# A nanobody against ApaG

The target was the Co2+/Mg2+ efflux protein ApaG from Alteromonadaceae.

Target sequence: MTLADDIKISVVTQLLENQSVPAENRYAFAYTIHMRNLSHYTVQLRNRYWQITNGNNKTHEVSGAGVVGEEPILEPNGEYTYTSGAVLDTPVGSMQGHFEFEDPTGNMFLVPVPIFSFIKANSVN

Starting nanobody (both chains numbered sequentially): QVQLVESGGGLVQPGGSLRLSCAASGFSFRFANMAWFRQAPGKEREGVSWLKGVINKPTYVDSVKDRFTISRHNANNTVYLQMNMLKPEDTAIYYCAAGEGDEFRKHPKDFDYWGQGTQVTVSS

The two are predicted to dock like this:
């Protein structure tokens, strides 16, 4: 088992109706990421990478250091949760990517985030 | 041309209130990451409050929690900082900052645009 296999990621999403402007094709979604370190090593999140795909199969990329202004340290059995957002020009879409973590010896490893969906209610009518 | 113009600073007694305004132009405001920073004489610029862009969620440095409120009015492209129960240690130049992108760090280097600042002085 790799160290990456011990970093568990789960995601929940929500349409932000008050932030969305459907008449202008702007749909704001929140995504909440939960992380748990099941390994015996302390690790630190250093970078993130996202591919965000709209309902017309158009994709753009986002990358950068940390998340929400932090580079959290996860001790063994440590947890970290944050919420951020994405604006799509369609009422449906998806997102996937990875986090890059640093282990105690300074080696970097990737933790993939499985594809997850953004859905506005009634968007499939 | 991007502009951020702060106003609402001034002299106030301890325990008083001020409302700072930051009028924004020249960029897409609705989902921008907005923040207030402050700098007291002889100190480094420090974050005060942040408004995370798309989710419009406020956060605050611990020293101002429950006293300051950041808010955004998209109709007039303005961010406000309501400052209540002001203390002498709140004395500083207050700067409005804006960042593009879907996530940002809280450090000044993570913000692309800055206002010129407005002075807040809390003194008896």
């Amino acid at each position: 088992m790799t160290l990456a296999d011990d970093i568990k990621i789960s995601v929940v999403t929500q349409l932000l109706e008050n932030q969305s402007v459907p008449a202008e094709n702007r749909y704001a979604f929140a995504y909440t990421i939960h992380m748990r370190n099941l390994s015996h090593y302390t690790v630190q999140l250093r970078n993130r990478y996202w591919q965000i795909t709209n309902g017309n199969n158009k994709t753009h990329e986002v990358s950068g250091a940390g998340v929400v202004g932090e580079e959290p340290i996860l001790e063994p059995n440590g947890e970290y949760t944050y919420t951020s957002g994405a604006v799509l020009d369609t009422p449906v879409g998806s997102m996937q990517g990875h986090f890059e973590f640093e282990d105690p010896t300074g080696n970097m490893f990737l933790v993939p985030v499985p594809i997850f969906s953004f859905i506005k209610a009634n968007s499939v009518n | 041309q991007v502009q951020l113009v702060e106003s609402g600073g001034g002299l106030v007694q301890p325990g008083g209130s001020l409302r700072l305004s930051c009028a924004a132009s020249g960029f897409s405001f609705r989902f921008a990451n907005m923040a207030w920073f402050r700098q007291a004489p002889g100190k480094e610029r420090e974050g005060v409050s942040w408004l995370k862009g798309v989710i419009n969620k406020p956060t605050y440095v611990d020293s101002v929690k429950d006293r300051f409120t950041i808010s955004r009015h998209n109709a007039n492209n303005t961010v406000y900082l309501q400052m209540n129960m002001l203390k002498p240690e709140d004395t500083a130049i207050y700067y409005c900052a804006a960042g593009e992108g879907d996530e940002f760090r809280k450090h000044p280097k993570d913000f692309d645009y800055w206002g010129q600042g407005t002075q807040v002085t809390v003194s008896s």

All structures and effects described here are unverified predictions from a structural model.

## CDR2 and CDR3 on the target's strands

The first mutant combined the binder edits G53S, I55R, N56D and D102E. G53 and N56 had met target Q19, I55 had nestled against target L16, A30, T83 and S84, and D102 against target V62. What these edits did, basically, was sharply reduce predicted binding. No reliable pose emerged. Arginine may have been ill suited to the largely nonpolar patch that isoleucine had covered.

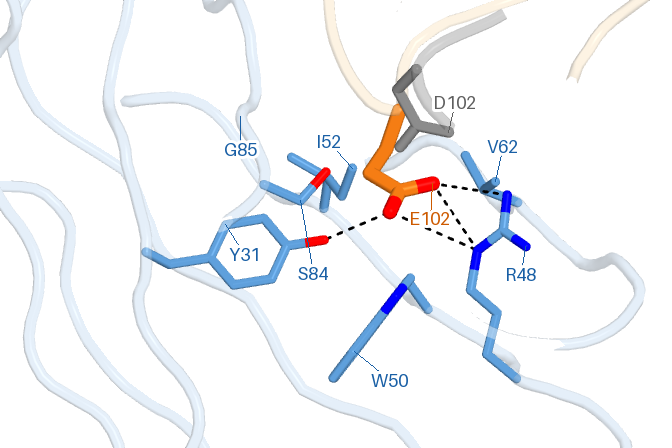
D102E near target R48, W50 and V62, with the old side chain gray, the new one orange and target residues blue. Here and below, any dashes link polar atoms that lie close in one sampled model; the text goes by what most predictions agree on, which may be fewer bonds.

Next came R30E, D102R, E103D and R105Y. R30 had hydrogen-bonded to the backbone of target Q19, D102 had touched target V62, E103 had formed a salt bridge with target R48, and R105 had grazed target A65 and G69. The change seemed to hurt badly in the model, which could not place the binder with confidence. The shorter aspartate may have fallen short of target R48, though two charge reversals came with it.

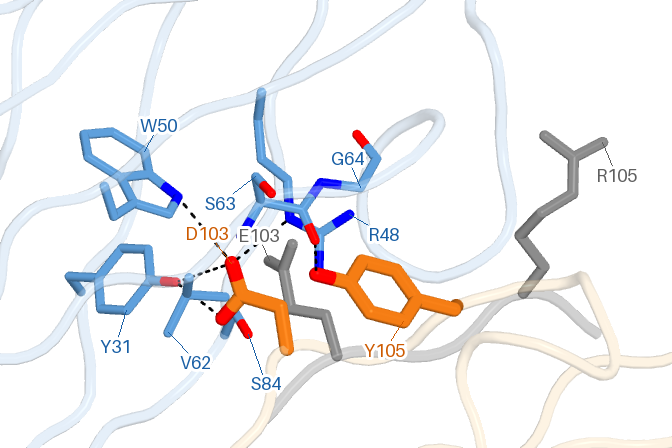
E103D and R105Y near target Y31, R48 and W50.

N56D and D102T altered the residues resting on target Q19 and V62, respectively. This variant showed reduced predicted binding. D56 gained a hydrogen bond to target Q19, but T102 scarcely reached target V62, and R30 lost its bond to the target Q19 backbone. V54 and E103 also lost packing, so the losses probably outweighed the gain.

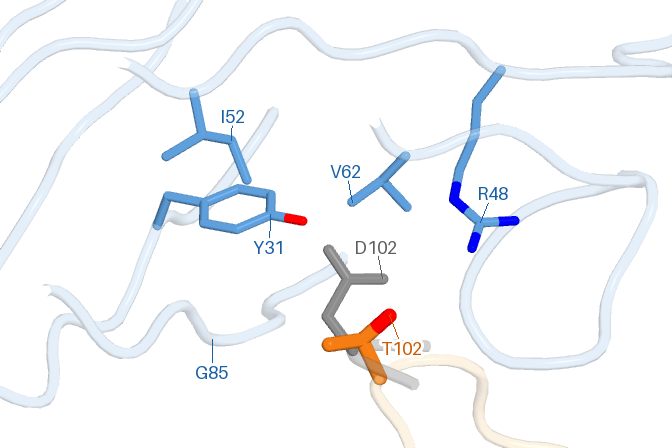
D102T near target R48, V62 and G85.

K52F and H107R replaced a lysine that brushed target V68 and T83 and a histidine with no lasting contact. The predicted interaction benefited, and this mutant became the running best. F52 lay against target S84, R107 came close to target A65 and E71, and G53 gained a backbone hydrogen bond to target Q19. Better packing or an attraction to target E71 could have been responsible.

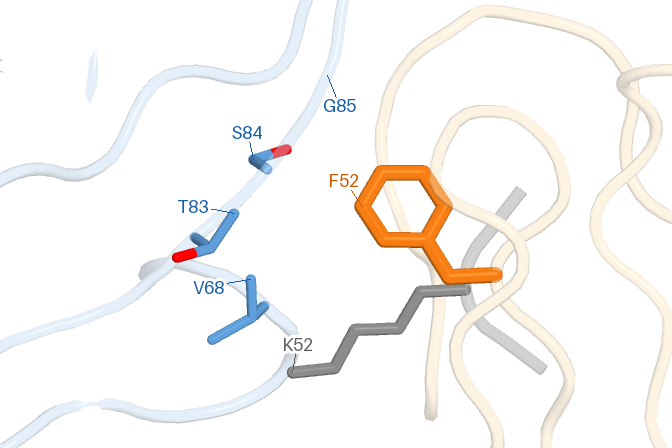
K52F near target V68, T83 and S84.

## The surface around target Q19 and V87

Another mutant carried F31H, V54Q, I55Y and K106Y. F31 had covered target Q19, R26 and V87; V54, target G85 to V87; and I55, target L16, A30 and T83. K106 had paired with target E70. The modelled interaction lost much of its strength against the running best, leaving no credible pose. Making three hydrophobic contacts more polar while removing a salt bridge was probably too costly.

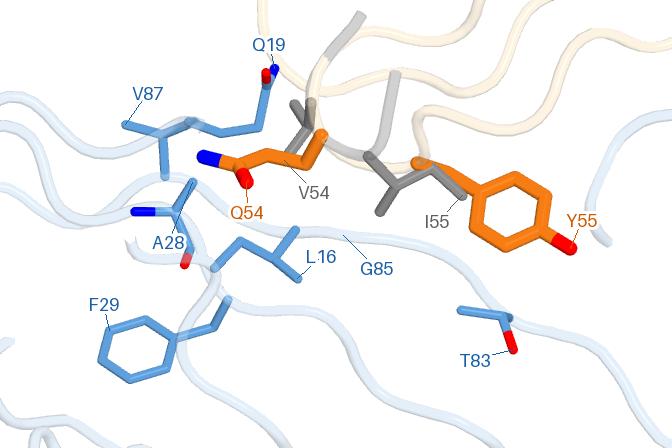
V54Q and I55Y, laid onto the earlier pose, near target L16, Q19 and V87.

S28T, F31Y, F52S and N56D changed light contacts with target R26 (S28) and Q19 (N56), along with the rings on target V87 (F31) and S84 (F52). When they were introduced, what we saw was steady predicted binding, and the running best stayed. Y31 kept its packing and hydrogen-bonded to the target Q19 backbone, while S52 lost contact. Either the ring at 52 was dispensable or gains elsewhere made up for it.

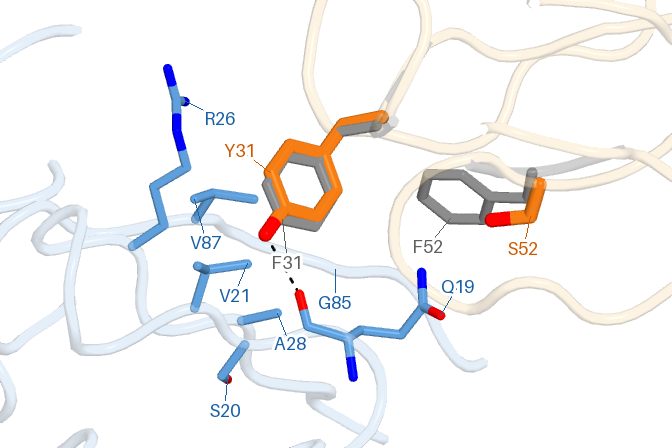
F31Y and F52S, with target Q19, R26 and V87.

## CDR3 between target R48 and V68

N56D was then paired with F104R. N56 had only skimmed target Q19, whereas F104 had leaned on target V68. What the pair did was greatly weaken predicted binding, with no dependable pose. Since N56D had been tolerated in the previous mutant, suspicion fell on arginine at 104, at least among these neighbours.

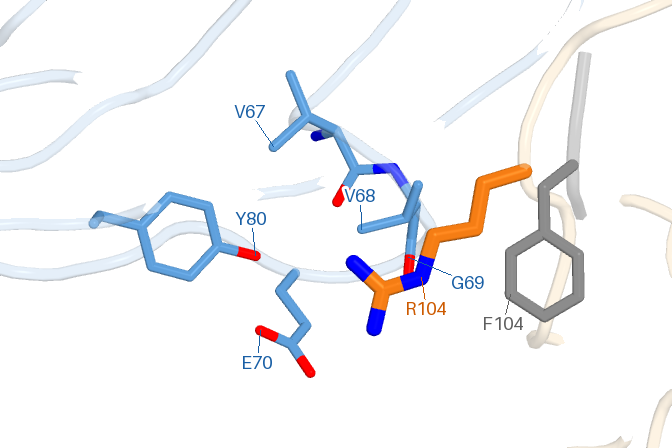
F104R, laid onto the earlier pose, near target V68, G69 and E70.

I55M, E103Q, F104Y and K106H followed. I55 had sat on the target L16 patch and F104 on target V68. E103 had bonded to target Y31 and R48, and K106 to target E70. The change seemed to hurt the predicted binding severely, and no pose was convincing. Weakening the charge pairing at both salt bridges was a plausible cause.

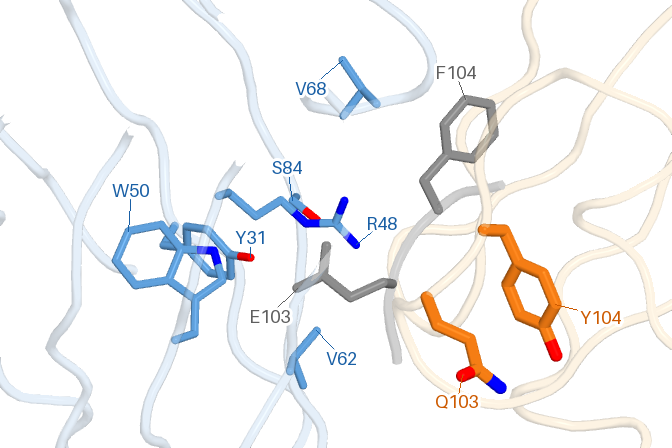
E103Q and F104Y, laid onto the earlier pose, near target Y31, R48 and V68.

## Contacts across the three loops

R30Y, F31Y and V54I altered three residues gathered around target Q19, while the accompanying R105E reversed a positive charge near target R48. The variant showed essentially unchanged predicted binding and was not kept. Y30 lost the hydrogen bond to the target Q19 backbone, Y31 supplied one, and I54 preserved valine's contacts. These conservative hydrophobic replacements apparently fitted, but removing the repulsion at 105 brought no net gain in this company.

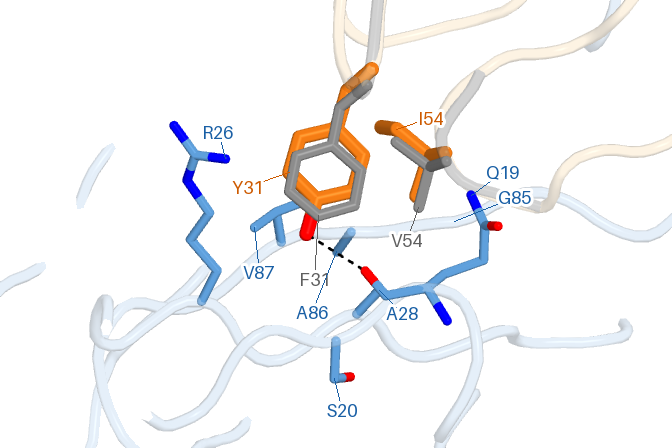
V54I and F31Y near target Q19, A86 and V87.

The next mutant held S28H, F52Y, E103I and R107N. S28 had grazed target R26, F52 had lain on target S84, E103 had bonded to target Y31 and R48, and R107 had approached target E71. The computed interaction suffered. Y52 added hydrogen bonds to target S84 and G85, but N107 lost contact, and I103 packed on target R48 and V62 without any polar bond. Packing was probably a poor substitute for the carboxylate.

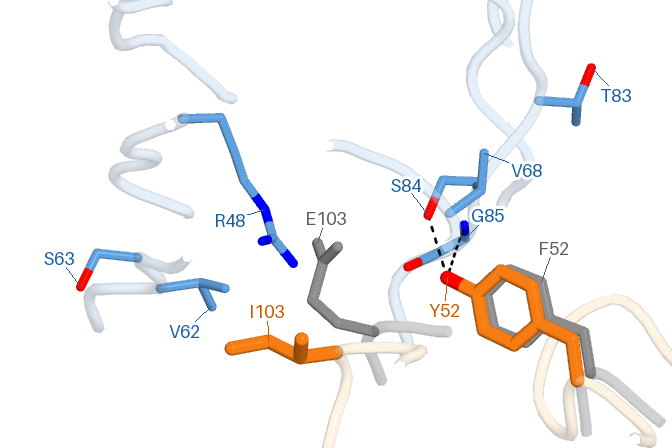
E103I and F52Y near target R48, V62 and S84.

## The target strand from T83 to V87

F52N, N56D, D102T and F104R replaced residues touching target S84, Q19, A86 and V68, respectively. The predicted interaction gained strength over the running best, and this mutant took its place. N52 made no lasting contact, and D56 rested on target Q19. T102 hydrogen-bonded to the backbone of target G85 and packed against target V87. R104 kept the contact with target V68 and added hydrogen bonds to target T83 and S84.

D102T and F104R had each appeared in a poorer mutant. Here they may have cooperated to grip one strand, although F52N could also have made room for them.

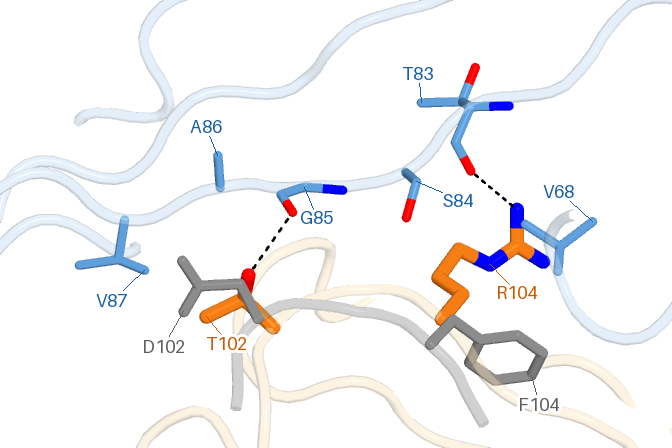
D102T and F104R, with target V68 and T83 to V87.

G53R, V54A, D56S and R104Q came next. G53 and D56 had engaged target Q19, V54 had touched target G85, and R104 had gripped target T83 and S84. With these edits we saw far looser predicted binding and no trustworthy pose. Arginine may have crowded the space that glycine left open, while the shorter residues at 54 and 104 may have surrendered contacts.

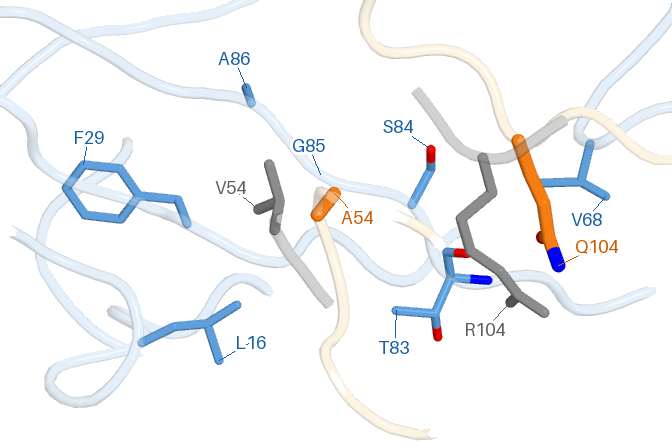
V54A and R104Q, laid onto the earlier pose, near target V68, T83 and G85.

I55H, T102N, E103W and R104N changed a contact with target A30 and S84 (I55), the bonds to target T83 to G85 (T102 and R104), and those to target Y31, R48 and W50 (E103). Their effect, basically, was a steep drop in predicted binding, without a settled pose. Much of the CDR3 bonding network had probably been dismantled at once.

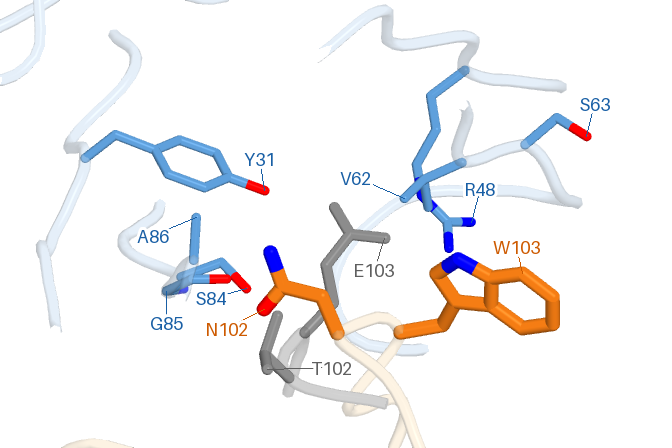
E103W and T102N, laid onto the earlier pose, near target Y31, R48 and G85.

## The flanks at target Q19 and E71

In R30K, V54T, D56Y and R107I, the first three old residues had touched target V21, G85 and Q19, respectively. R107 had bonded to the target G69 backbone and formed a salt bridge with target E71. The change seemed to do serious harm in the model, which found no reliable pose. Isoleucine could supply neither bond at 107, and a hydroxyl may have been unwelcome at 54.

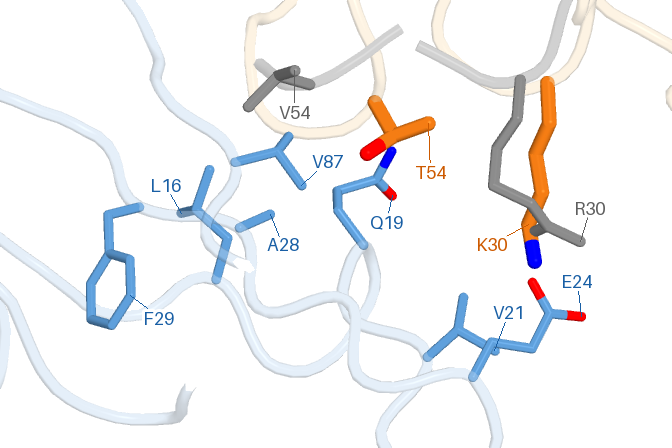
V54T and R30K, laid onto the earlier pose, near target Q19, V21 and V87.

D56T, E103Q, R104Y and R107L removed four charges, which had faced target Q19, R48, T83 and E71, respectively. The variant showed greatly reduced predicted binding and could not be confidently placed. The loss of the salt bridges at 103 and 107 offered a likely explanation.

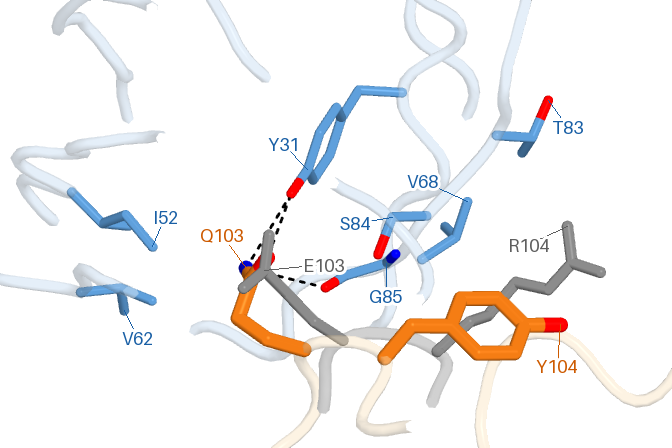
E103Q and R104Y near target Y31, V68 and T83.

D56N, T102D, R104L and R107H replaced the contact with target Q19 at 56 and the residues bonding to target G85 (102), T83 and S84 (104), and G69 and E71 (107). The predicted interaction suffered. D102 and L104 made only glancing contacts, and H107 no steady one. New hydrogen bonds from S28 to target R26 and from V54 to target Q19 apparently could not offset the looser CDR3.

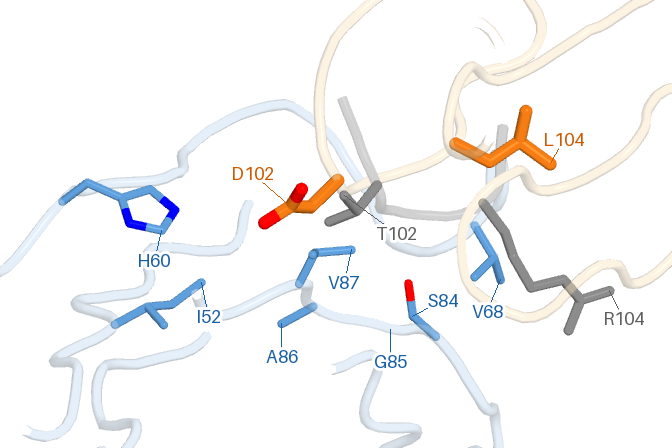
T102D and R104L near target V68, S84 and G85.

## The rim of the interface and its centre

S28T, P58T, G99T and K109E all altered residues with no steady target contact. The modelled interaction gained strength, making this mutant the running best. T28 just reached target R26, and the other three remained out of contact. I55 regained its packing on target L16 and T83, while K106 lost its salt bridge to target E70. The edited residues' contacts did not explain the gain; a shift in loop shape was one possibility.

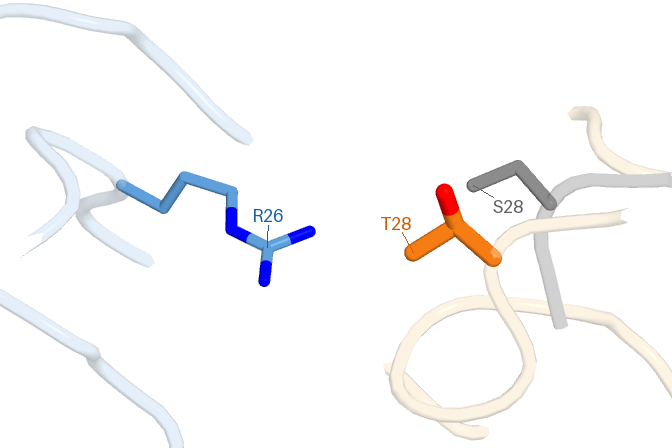
S28T beside target R26.

R30Q, F31Y, T102F and E103Q were made on that design. R30 had contacted target Q19 and V21, F31 target R26 and V87, T102 target G85 and V87, and E103 target Y31, R48 and W50. On introducing them, we saw much looser predicted binding and no credible pose. F31Y had been tolerated twice, so the bulky ring at 102 and the lost charge at 103 were likelier causes.

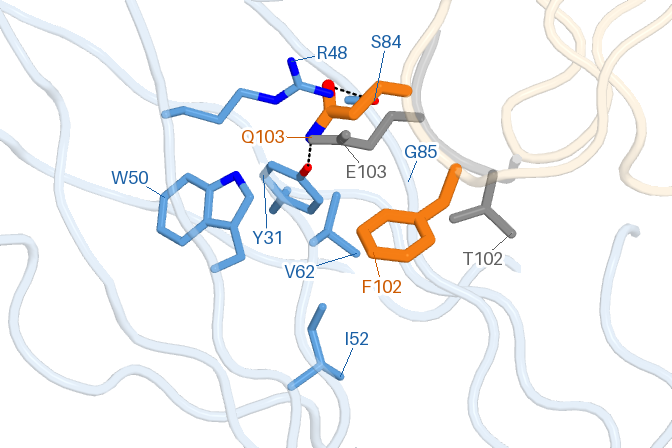
T102F and E103Q near target R48, W50 and G85.

## What the target favored

The best design overall carried S28T, K52N, N56D, P58T, G99T, D102T, F104R, H107R and K109E. It was predicted to bind far better than the starting nanobody, with a confidently modelled interface.

Its sequence: QVQLVESGGGLVQPGGSLRLSCAASGFTFRFANMAWFRQAPGKEREGVSWLNGVIDKTTYVDSVKDRFTISRHNANNTVYLQMNMLKPEDTAIYYCAATEGTERRKRPEDFDYWGQGTQVTVSS

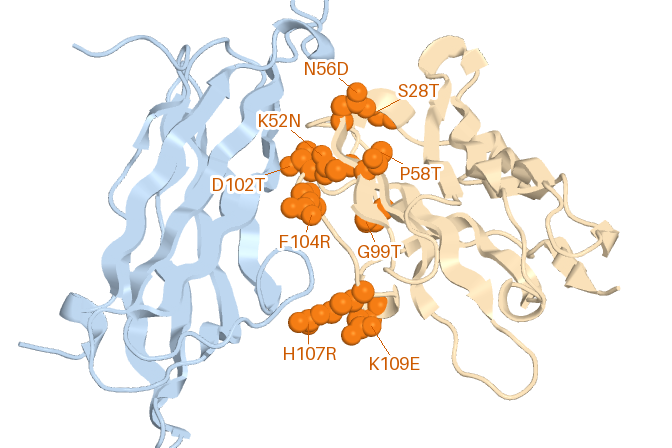
The whole final complex, with the target pale blue, the binder pale orange and side chains that differ from the start as orange spheres.

Because edits always came in groups, preferences at single positions remained inferences. In CDR3, the predictions favored glutamate at 103, pairing with target R48 and hydrogen-bonding to target Y31 and W50. Every mutant that replaced it fared worse. They also favored threonine at 102 together with arginine at 104, bonding along target T83 to G85, and arginine at 107 to meet target G69 and E71.

In CDR2, they favored glycine at 53 beside target Q19, valine or isoleucine at 54 over target G85 and V87, and isoleucine at 55 on target L16, A30 and T83. In CDR1, phenylalanine or tyrosine at 31 suited target R26 and V87, while arginine or tyrosine at 30 could cover target V21. Positions 28, 52 and 56 were more permissive.

The predictions argued against polar or charged residues at 54 and 55, against any side chain at 53, and against giving up the charges at 103 and 107 or separating T102 from R104.